Q: The target is a DUF1659 domain-containing protein from Bacillota, possibly just one domain of it: MAMENVKEKLALKLELDGGMVNGKQKILSKTFSQIKTTADDGNLHTAAKTIANLQQKSLLKVQKVETTTLINQ

The starting binder is an antibody Fv, numbered sequentially along each chain: VH: EVKLVESEGGLVQPGSSMKFSCTASGFTSTKYIDAWVRQVPGKGLEWVANIINNGILIDYLDSLKSRFIISRDNAKNILYLQMSSLKSEDTATYYCARQVSKKGFDYWGQGTTLTVSS VL: DIVMTQSQKFMSTSVGDRVSVTCKASQNIGNYLAWYQQKPGQSPKALIYSASNRQSGVPDRFTGSGSGTDFTLTINNVQSEDLAYFCQQGDITDWTFGGGTKLEIK

The two are predicted to dock like this:
Amino acid sequence: MAMENVKEKLALKLELDGGMVNGKQKILSKTFSQIKTTADDGNLHTAAKTIANLQQKSLLKVQKVETTTLINQ
Amino acid sequence: EVKLVESEGGLVQPGSSMKFSCTASGFTSTKYIDAWVRQVPGKGLEWVANIINNGILIDYLDSLKSRFIISRDNAKNILYLQMSSLKSEDTATYYCARQVSKKGFDYWGQGTTLTVSS
Amino acid sequence: DIVMTQSQKFMSTSVGDRVSVTCKASQNIGNYLAWYQQKPGQSPKALIYSASNRQSGVPDRFTGSGSGTDFTLTINNVQSEDLAYFCQQGDITDWTFGGGTKLEIK
């Protein structure tokens, strides 16, 4: 039985270098929610690079966060 | 010369809709964030919404996201703000602004005034 | 939301004076603080980014200082114009502004 997937939500999560606090690297995160579920990975990566170019903290990680509903018995 | 120019403002009734545009010219950067920022007369500035150049990342002031839509037309270099269900507290001067570097919002339009009055 | 407080709404001063405009953040924002200048009837103009760095073309009589929650814009040799100054926090979206401080020049 084939599974049909419905993308419900797409978000882009950025992890940023918050600097050293008490000898440990502080990790900050920023999530952009409400991205069109039809956005392709190339455009998401370009968007992350645009944000990195326009803000001061070093970008450590870019994650696509997708919630998918499995439909079909 | 780099330039941001907002469309003409207006006087509307509560419950009405209004759309502002902002035309960008002379910019060479291909990586930027555009924003709408509003200012109630005699008060401070309030961030309304922002969109990056390729349109993928959009954020809103939480209280406005059910009524306001930011968008852009990259072929025309125009930024838009669609406002619906307008209330008297939406009365303000609206600025478009562009951030092209880590230095924050370097460029601002001249502002356009929305008046929402019964 | 991070609240930015400029406790002095209005300050009287004279041409040539040194004044300090203060801004307090409701939580630690590191150095991600900007200062803007606004002339009557005009849009804001960026002065300072990253708490202490002057924008291109901004005279060195403008000095930003502070980090964490307490920030100061120091203006040396005040000029003869009524101007407002706003602080703004944010590095990635969710920007918030202080209420502004208006200088009245005698």

Where do they meet?

A: All structures and binding outcomes here are computed rather than measured. Binder residues carry a chain label; the others belong to the target. The heavy chain lies against helical residues from N43 to Q55, with heavy-chain L57 in a hydrophobic patch of L12, F32, I35, A47 and I51. The light chain meets loop residues Q56 and K57, and both chains form salt bridges to K30 on a strand.

Q: The first trial swaps heavy-chain K31E in CDR-H1 and heavy-chain I52T in CDR-H2. The lysine rests on T50, the isoleucine on A47. Good or bad for binding?

A: Good, by prediction, and both swaps are kept. The glutamate still touches T50 and hydrogen-bonds to N53, while the threonine meets I51. The added bond or the smaller side chain against the helix could be responsible.

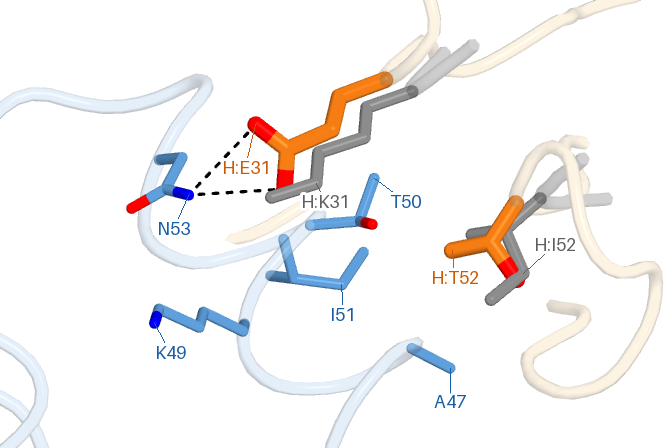
Heavy-chain K31E and I52T beside target A47, T50, I51 and N53, with old side chains gray, new ones orange and target residues blue. Here and below, any dashes link polar atoms that lie close in one sampled model; some don't hold up in repeat predictions, and the text doesn't count them.

Q: Any binding benefit from reverting with heavy-chain E31K, alongside light-chain Y32N in CDR-L1? The glutamate contacts T50 and N53, the tyrosine Q56 and K57.

A: No predicted benefit, no harm, so the best design so far stands. Both new residues only graze the target, and light-chain S50 loses its hydrogen bond to Q56. The contacts don't explain why these losses are tolerated.

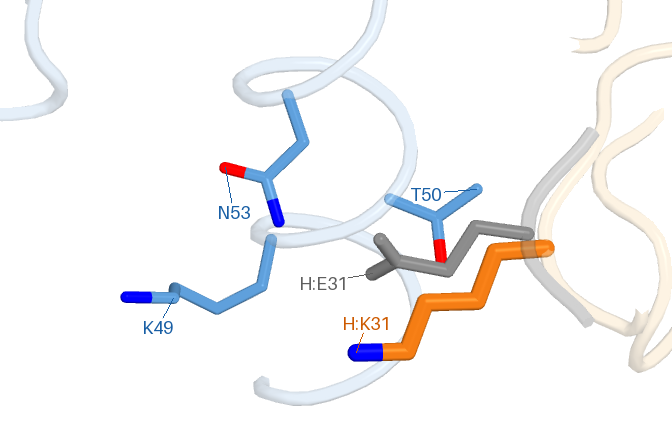
Heavy-chain E31K beside target K49, T50 and N53.

Q: Light-chain S50, in CDR-L2, hydrogen-bonds to Q56. Is light-chain S50L expected to increase affinity?

A: No change is expected, and serine stays. Leucine lies against Q56, so packing may make up for the missing bond.

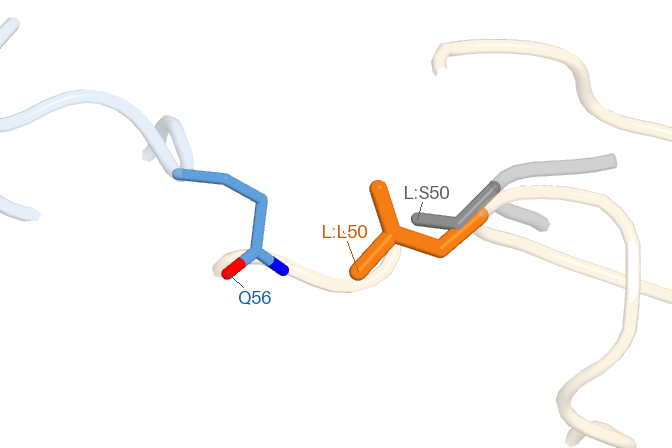
Light-chain S50L beside target Q56.

Q: Light-chain I92, in CDR-L3, touches L16, K30 and I51. In the model, does light-chain I92E tighten or loosen the complex?

A: Neither, and the swap is dropped. Glutamate gives up that packing and only brushes Q55. Heavy-chain contacts shift too, including a new hydrogen bond from heavy-chain E31 to T50, which may offset the loss.

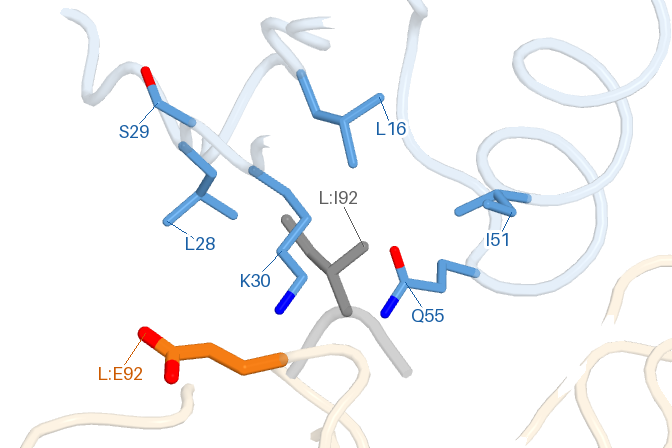
Light-chain I92E with target L16, K30, I51 and Q55.

Q: Does binding get worse or better with heavy-chain N53T plus light-chain S50E? The CDR-H2 asparagine hardly reaches T50, and the serine bonds to Q56.

A: Worse, the model predicts, so neither is kept. Threonine remains marginal and glutamate still bonds to Q56, but heavy-chain E31 loses packing against N53, and heavy-chain I56 against A47. A looser fit along the helix may be the cost, though neither swap can be singled out.

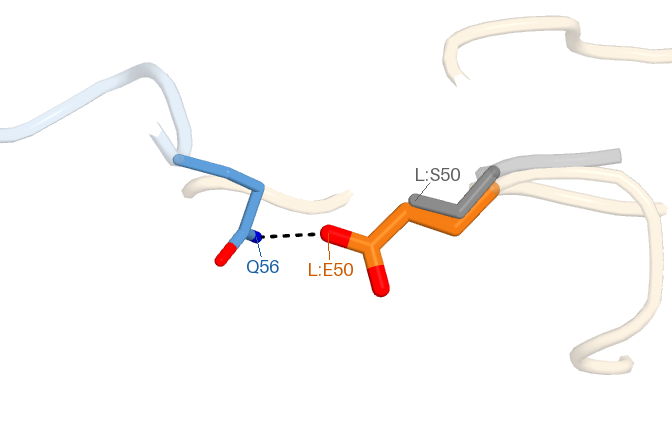
Light-chain S50E beside target Q56.

Q: Heavy-chain L57, in CDR-H2, now sits against L12, F32, I35 and A47. Is heavy-chain L57I good or bad for binding?

A: Neither good nor bad in the prediction, and leucine stays. Isoleucine trades I35 for I51, while heavy-chain I56 picks up I35. An equally large hydrophobic side chain apparently keeps the patch covered, with its neighbour's help.

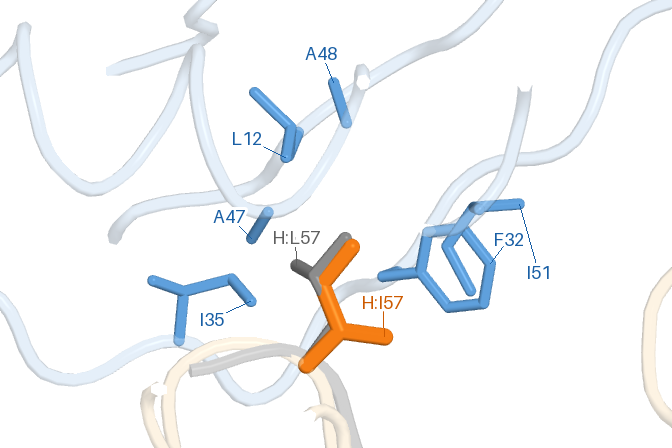
Heavy-chain L57I among target L12, F32, I35, A47 and I51.

Q: Light-chain D91, in CDR-L3, forms a salt bridge with K57. Any binding benefit from light-chain D91L?

A: Yes, a predicted benefit, and this becomes the best design so far. A backbone hydrogen bond to K57 replaces the salt bridge. The heavy chain also resettles: its E31 bonds to T50, its T52 reaches A47 and its L57 reaches I51, although its I56 and K102 lose contacts. Perhaps the salt bridge does not repay the cost of stripping water from aspartate, or perhaps the gain comes from that resettling.

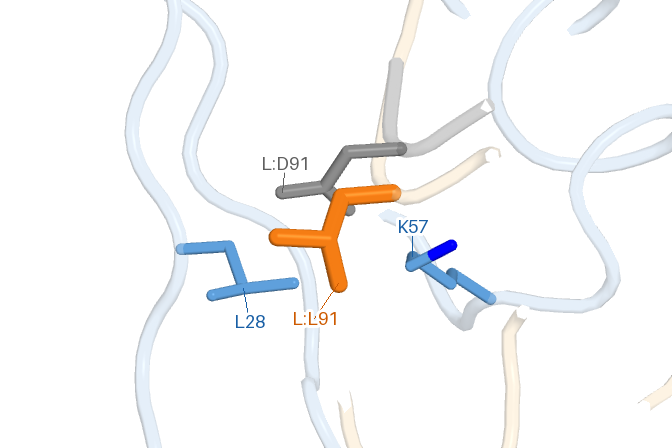
Light-chain D91L beside target L28 and K57.

Q: Are heavy-chain Y32F and I56L together expected to increase affinity? The CDR-H1 tyrosine skims T50 and L54, and the CDR-H2 isoleucine touches N43.

A: Yes, an increase is expected, and both are carried forward. Phenylalanine stays peripheral, while leucine touches L44 as well as N43. Its different branching may extend hydrophobic contact along the helix, but the trial doesn't separate that from removing the tyrosine hydroxyl.

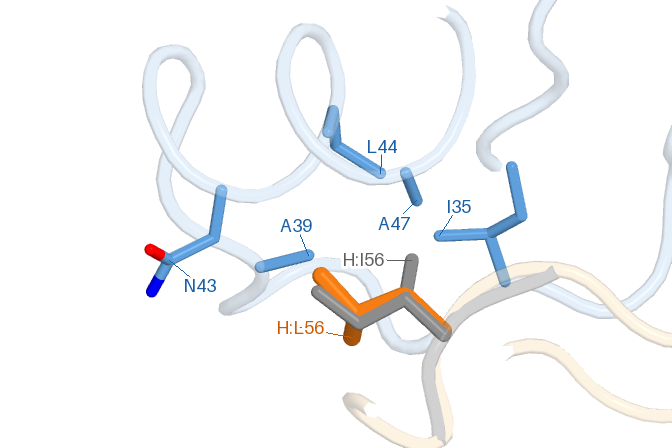
Heavy-chain I56L near target I35, N43, L44 and A47.

Q: Heavy-chain D59, in CDR-H2, makes a salt bridge with K30. Does heavy-chain D59T tighten or loosen the modelled complex?

A: Neither, so aspartate stays. Threonine rests against K30, and light-chain L91 loses its bond to K57. Light-chain D94 takes over the salt bridge to K30, which may cushion the change.

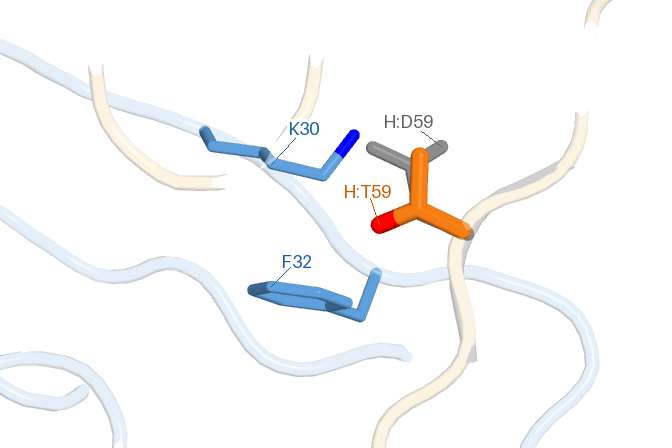
Heavy-chain D59T beside target K30 and F32.

Q: Heavy-chain N54, in CDR-H2, hydrogen-bonds to the backbone of N43, and light-chain Y32 leans on K57. Is binding worse or better with heavy-chain N54L and light-chain Y32H?

A: Most likely neither, by prediction, and they are not kept. Leucine contacts N43 and T46, and histidine adds a hydrogen bond to K57. These gains may balance the lost backbone bond and reduced heavy-chain packing at A47 and A48.

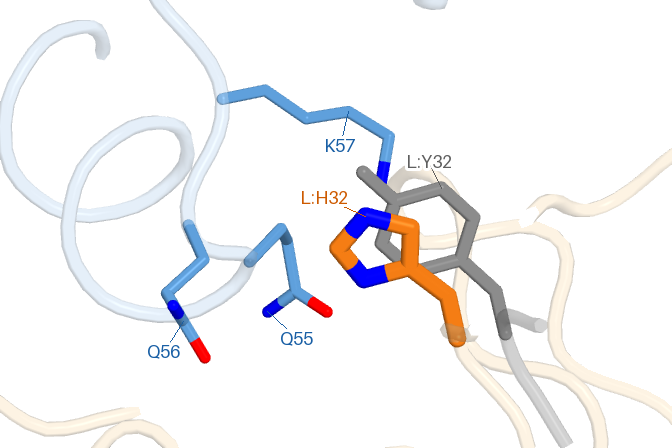
Light-chain Y32H beside target Q55, Q56 and K57.

Q: Heavy-chain L57 now touches L12, F32, I35, A47, A48 and I51, and light-chain L91 has its backbone bond to K57. Good or bad for binding: heavy-chain L57V with light-chain L91S?

A: Bad, in the model, and both leucines stay. Valine loses L12, I35 and A48, while serine loses the K57 bond and only skirts L28 and Q55. Valine is probably too short to span the patch, though either swap could cause the decline.

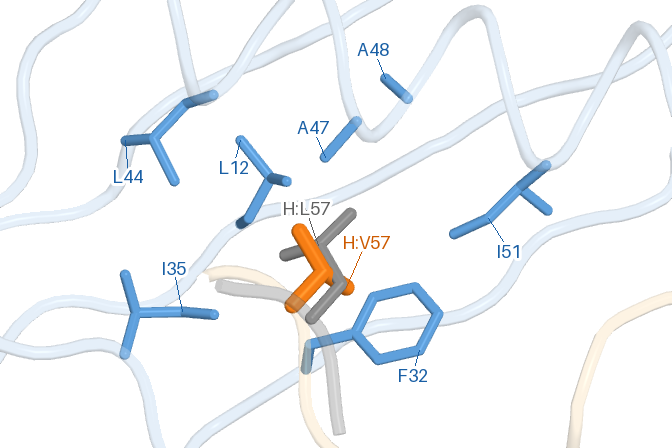
Heavy-chain L57V among target L12, F32, I35, A47, A48 and I51.

Q: Any binding benefit from heavy-chain V100F in CDR-H3 with light-chain D94Q in CDR-L3? The valine scarcely meets L54, and the aspartate at this stage only brushes K30.

A: None. The pair is a predicted liability and is dropped. Both replacements remain at the fringe; light-chain L91 gains contact with L28, but heavy-chain Q99 loses its hydrogen bond to Q55. The ring may disturb that neighbour, or removing a negative charge near K30 may matter.

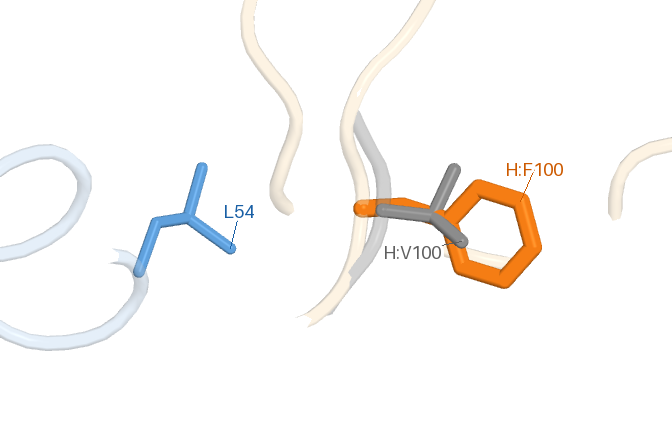
Heavy-chain V100F beside target L54.

Q: Light-chain N28 in CDR-L1 grazes K26, and light-chain G90 in CDR-L3 grazes Q55 and K57. Are light-chain N28R and G90E expected to increase affinity?

A: No; a decrease is expected, and the best design so far stands. Arginine finds no stable contact, and glutamate is as peripheral as glycine. The contacts don't explain the result, though the loop may need glycine's small size or flexibility.

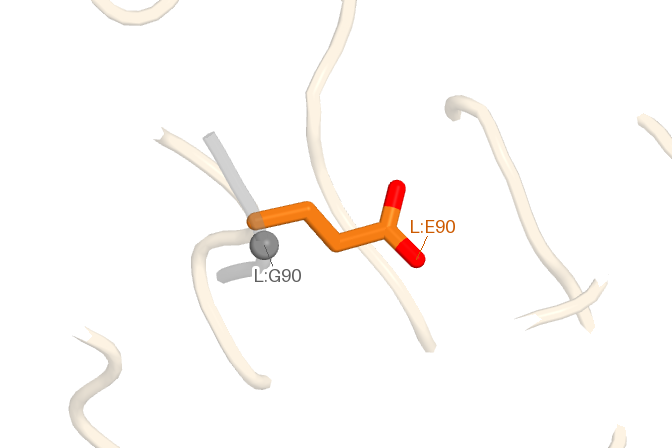
Light-chain G90E, with no target residue close enough to be drawn.

Q: Another trial pairs light-chain G90Y with light-chain T93Q, also in CDR-L3. The glycine lies near Q55 and K57, and the threonine touches I51. Does the modelled complex tighten or loosen?

A: It loosens, so neither is kept. Tyrosine hardly reaches Q55, glutamine contacts F32 instead of I51, and heavy-chain Q99 loses its bond to Q55. This again fits a loop that prefers glycine, but both glycine replacements come with a second swap.

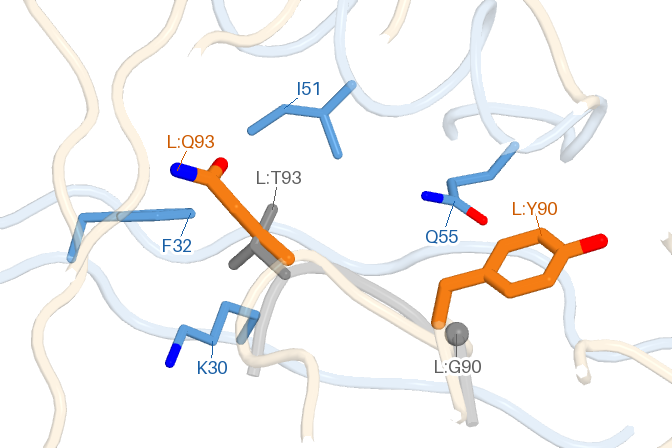
Light-chain T93Q and G90Y with target K30, F32, I51 and Q55.

Q: Heavy-chain T52 sits against A47 and I51, and light-chain Y32 against K57. Does binding get worse or better with heavy-chain T52Y and light-chain Y32W?

A: Far worse, the model predicts, and both are dropped. Tryptophan keeps K57 and adds G18, but the new tyrosine makes only glancing contact with I51. Heavy-chain E31 loses both hydrogen bonds, and heavy-chain I33 loses I51. A plausible reading is that a ring at heavy-chain position 52 is too bulky and pushes nearby residues off the helix, although tryptophan may contribute.

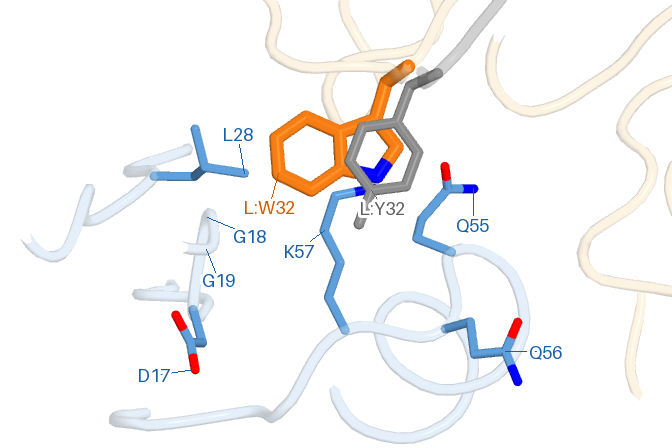
Light-chain Y32W near target G18, Q56 and K57.

Q: Good or bad for binding: heavy-chain L57M with light-chain I92Y? The leucine spans the hydrophobic patch, and the isoleucine now touches L28 and K30.

A: Bad, by a large predicted margin, so neither stays. Methionine reaches L14 but loses I35 and A48. Tyrosine retains L28 and K30, while heavy-chain Q99 loses its Q55 bond. Flexible methionine may fit the patch poorly, or the ring may shift the loops, but the contacts don't fully explain so large a drop.

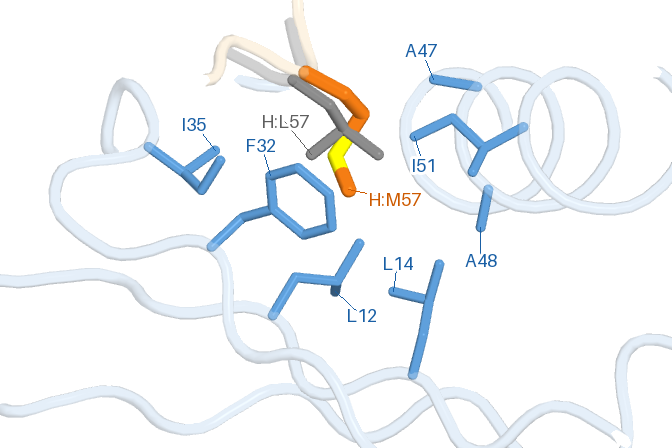
Heavy-chain L57M among target L12, L14, F32, I35, A48 and I51.

Q: Heavy-chain E31 hydrogen-bonds to T50 and N53, and heavy-chain T52 touches A47 and I51. Any binding benefit from heavy-chain E31N with heavy-chain T52I?

A: None; the pair is a predicted liability and is not kept. The shorter asparagine bonds to T50 but misses N53. Isoleucine adds T50, yet heavy-chain I33 loses I51 and heavy-chain L57 loses A48. Since losing the N53 bond is tolerated in the heavy-chain E31K trial, extra bulk at heavy-chain position 52 may matter more, though no trial isolates it.

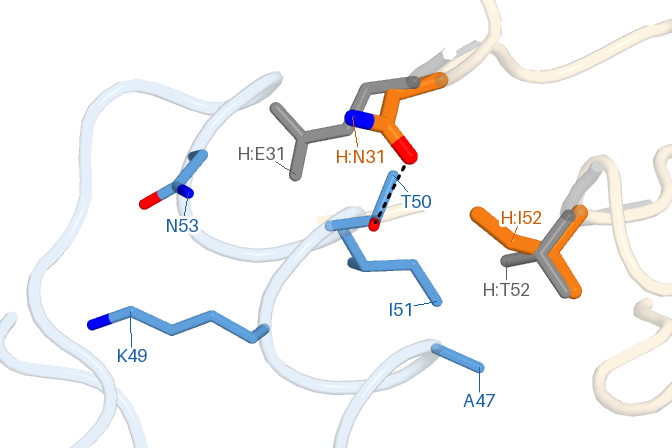
Heavy-chain E31N and T52I beside target A47, T50, I51 and N53.

Q: Which design is best overall?

A: The one carrying heavy-chain K31E, Y32F, I52T and I56L with light-chain D91L. Its predicted binding is far better than the starting design's, and its interface is modelled with confidence.

Its sequence is: VH: EVKLVESEGGLVQPGSSMKFSCTASGFTSTEFIDAWVRQVPGKGLEWVANITNNGLLIDYLDSLKSRFIISRDNAKNILYLQMSSLKSEDTATYYCARQVSKKGFDYWGQGTTLTVSS VL: DIVMTQSQKFMSTSVGDRVSVTCKASQNIGNYLAWYQQKPGQSPKALIYSASNRQSGVPDRFTGSGSGTDFTLTINNVQSEDLAYFCQQGLITDWTFGGGTKLEIK

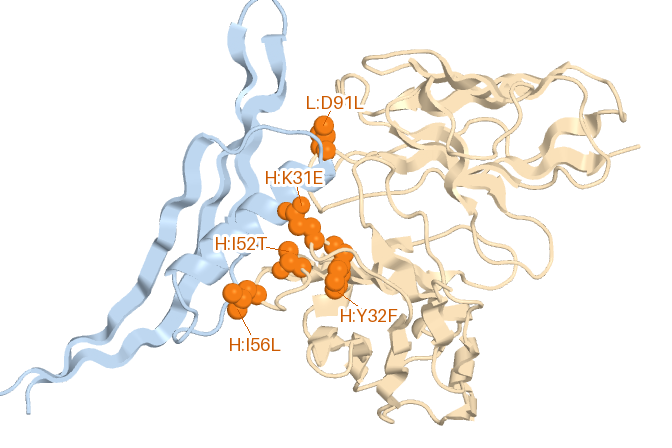
The whole final complex, with the target pale blue, the binder pale orange and side chains that differ from the start as orange spheres.

Q: What does this target want from a binder?

A: The predictions favor a branched hydrophobic side chain at heavy-chain position 57, leucine or isoleucine, covering the patch around L12, F32 and I51. Along the helix, they favor a combination of heavy-chain L56 against N43 and L44, compact heavy-chain T52 against A47 and I51, and heavy-chain E31 accepting hydrogen bonds from T50 and N53. Heavy-chain I33 adds hydrophobic packing, and heavy-chain Q99 bonds to Q55 and the backbone of L54.

Salt bridges appear less important. Leucine is favored over aspartate at light-chain position 91, the only gain traced to a single swap, and heavy-chain D59 can give way to threonine, with another acid reaching K30. Light-chain positions 32, 50 and 92 tolerate some changes without predicted gain.

With the caution that the evidence comes from paired swaps, the predictions argue against valine or methionine at heavy-chain position 57, replacing light-chain G90, and adding aromatic bulk, especially at heavy-chain position 52 or light-chain position 92.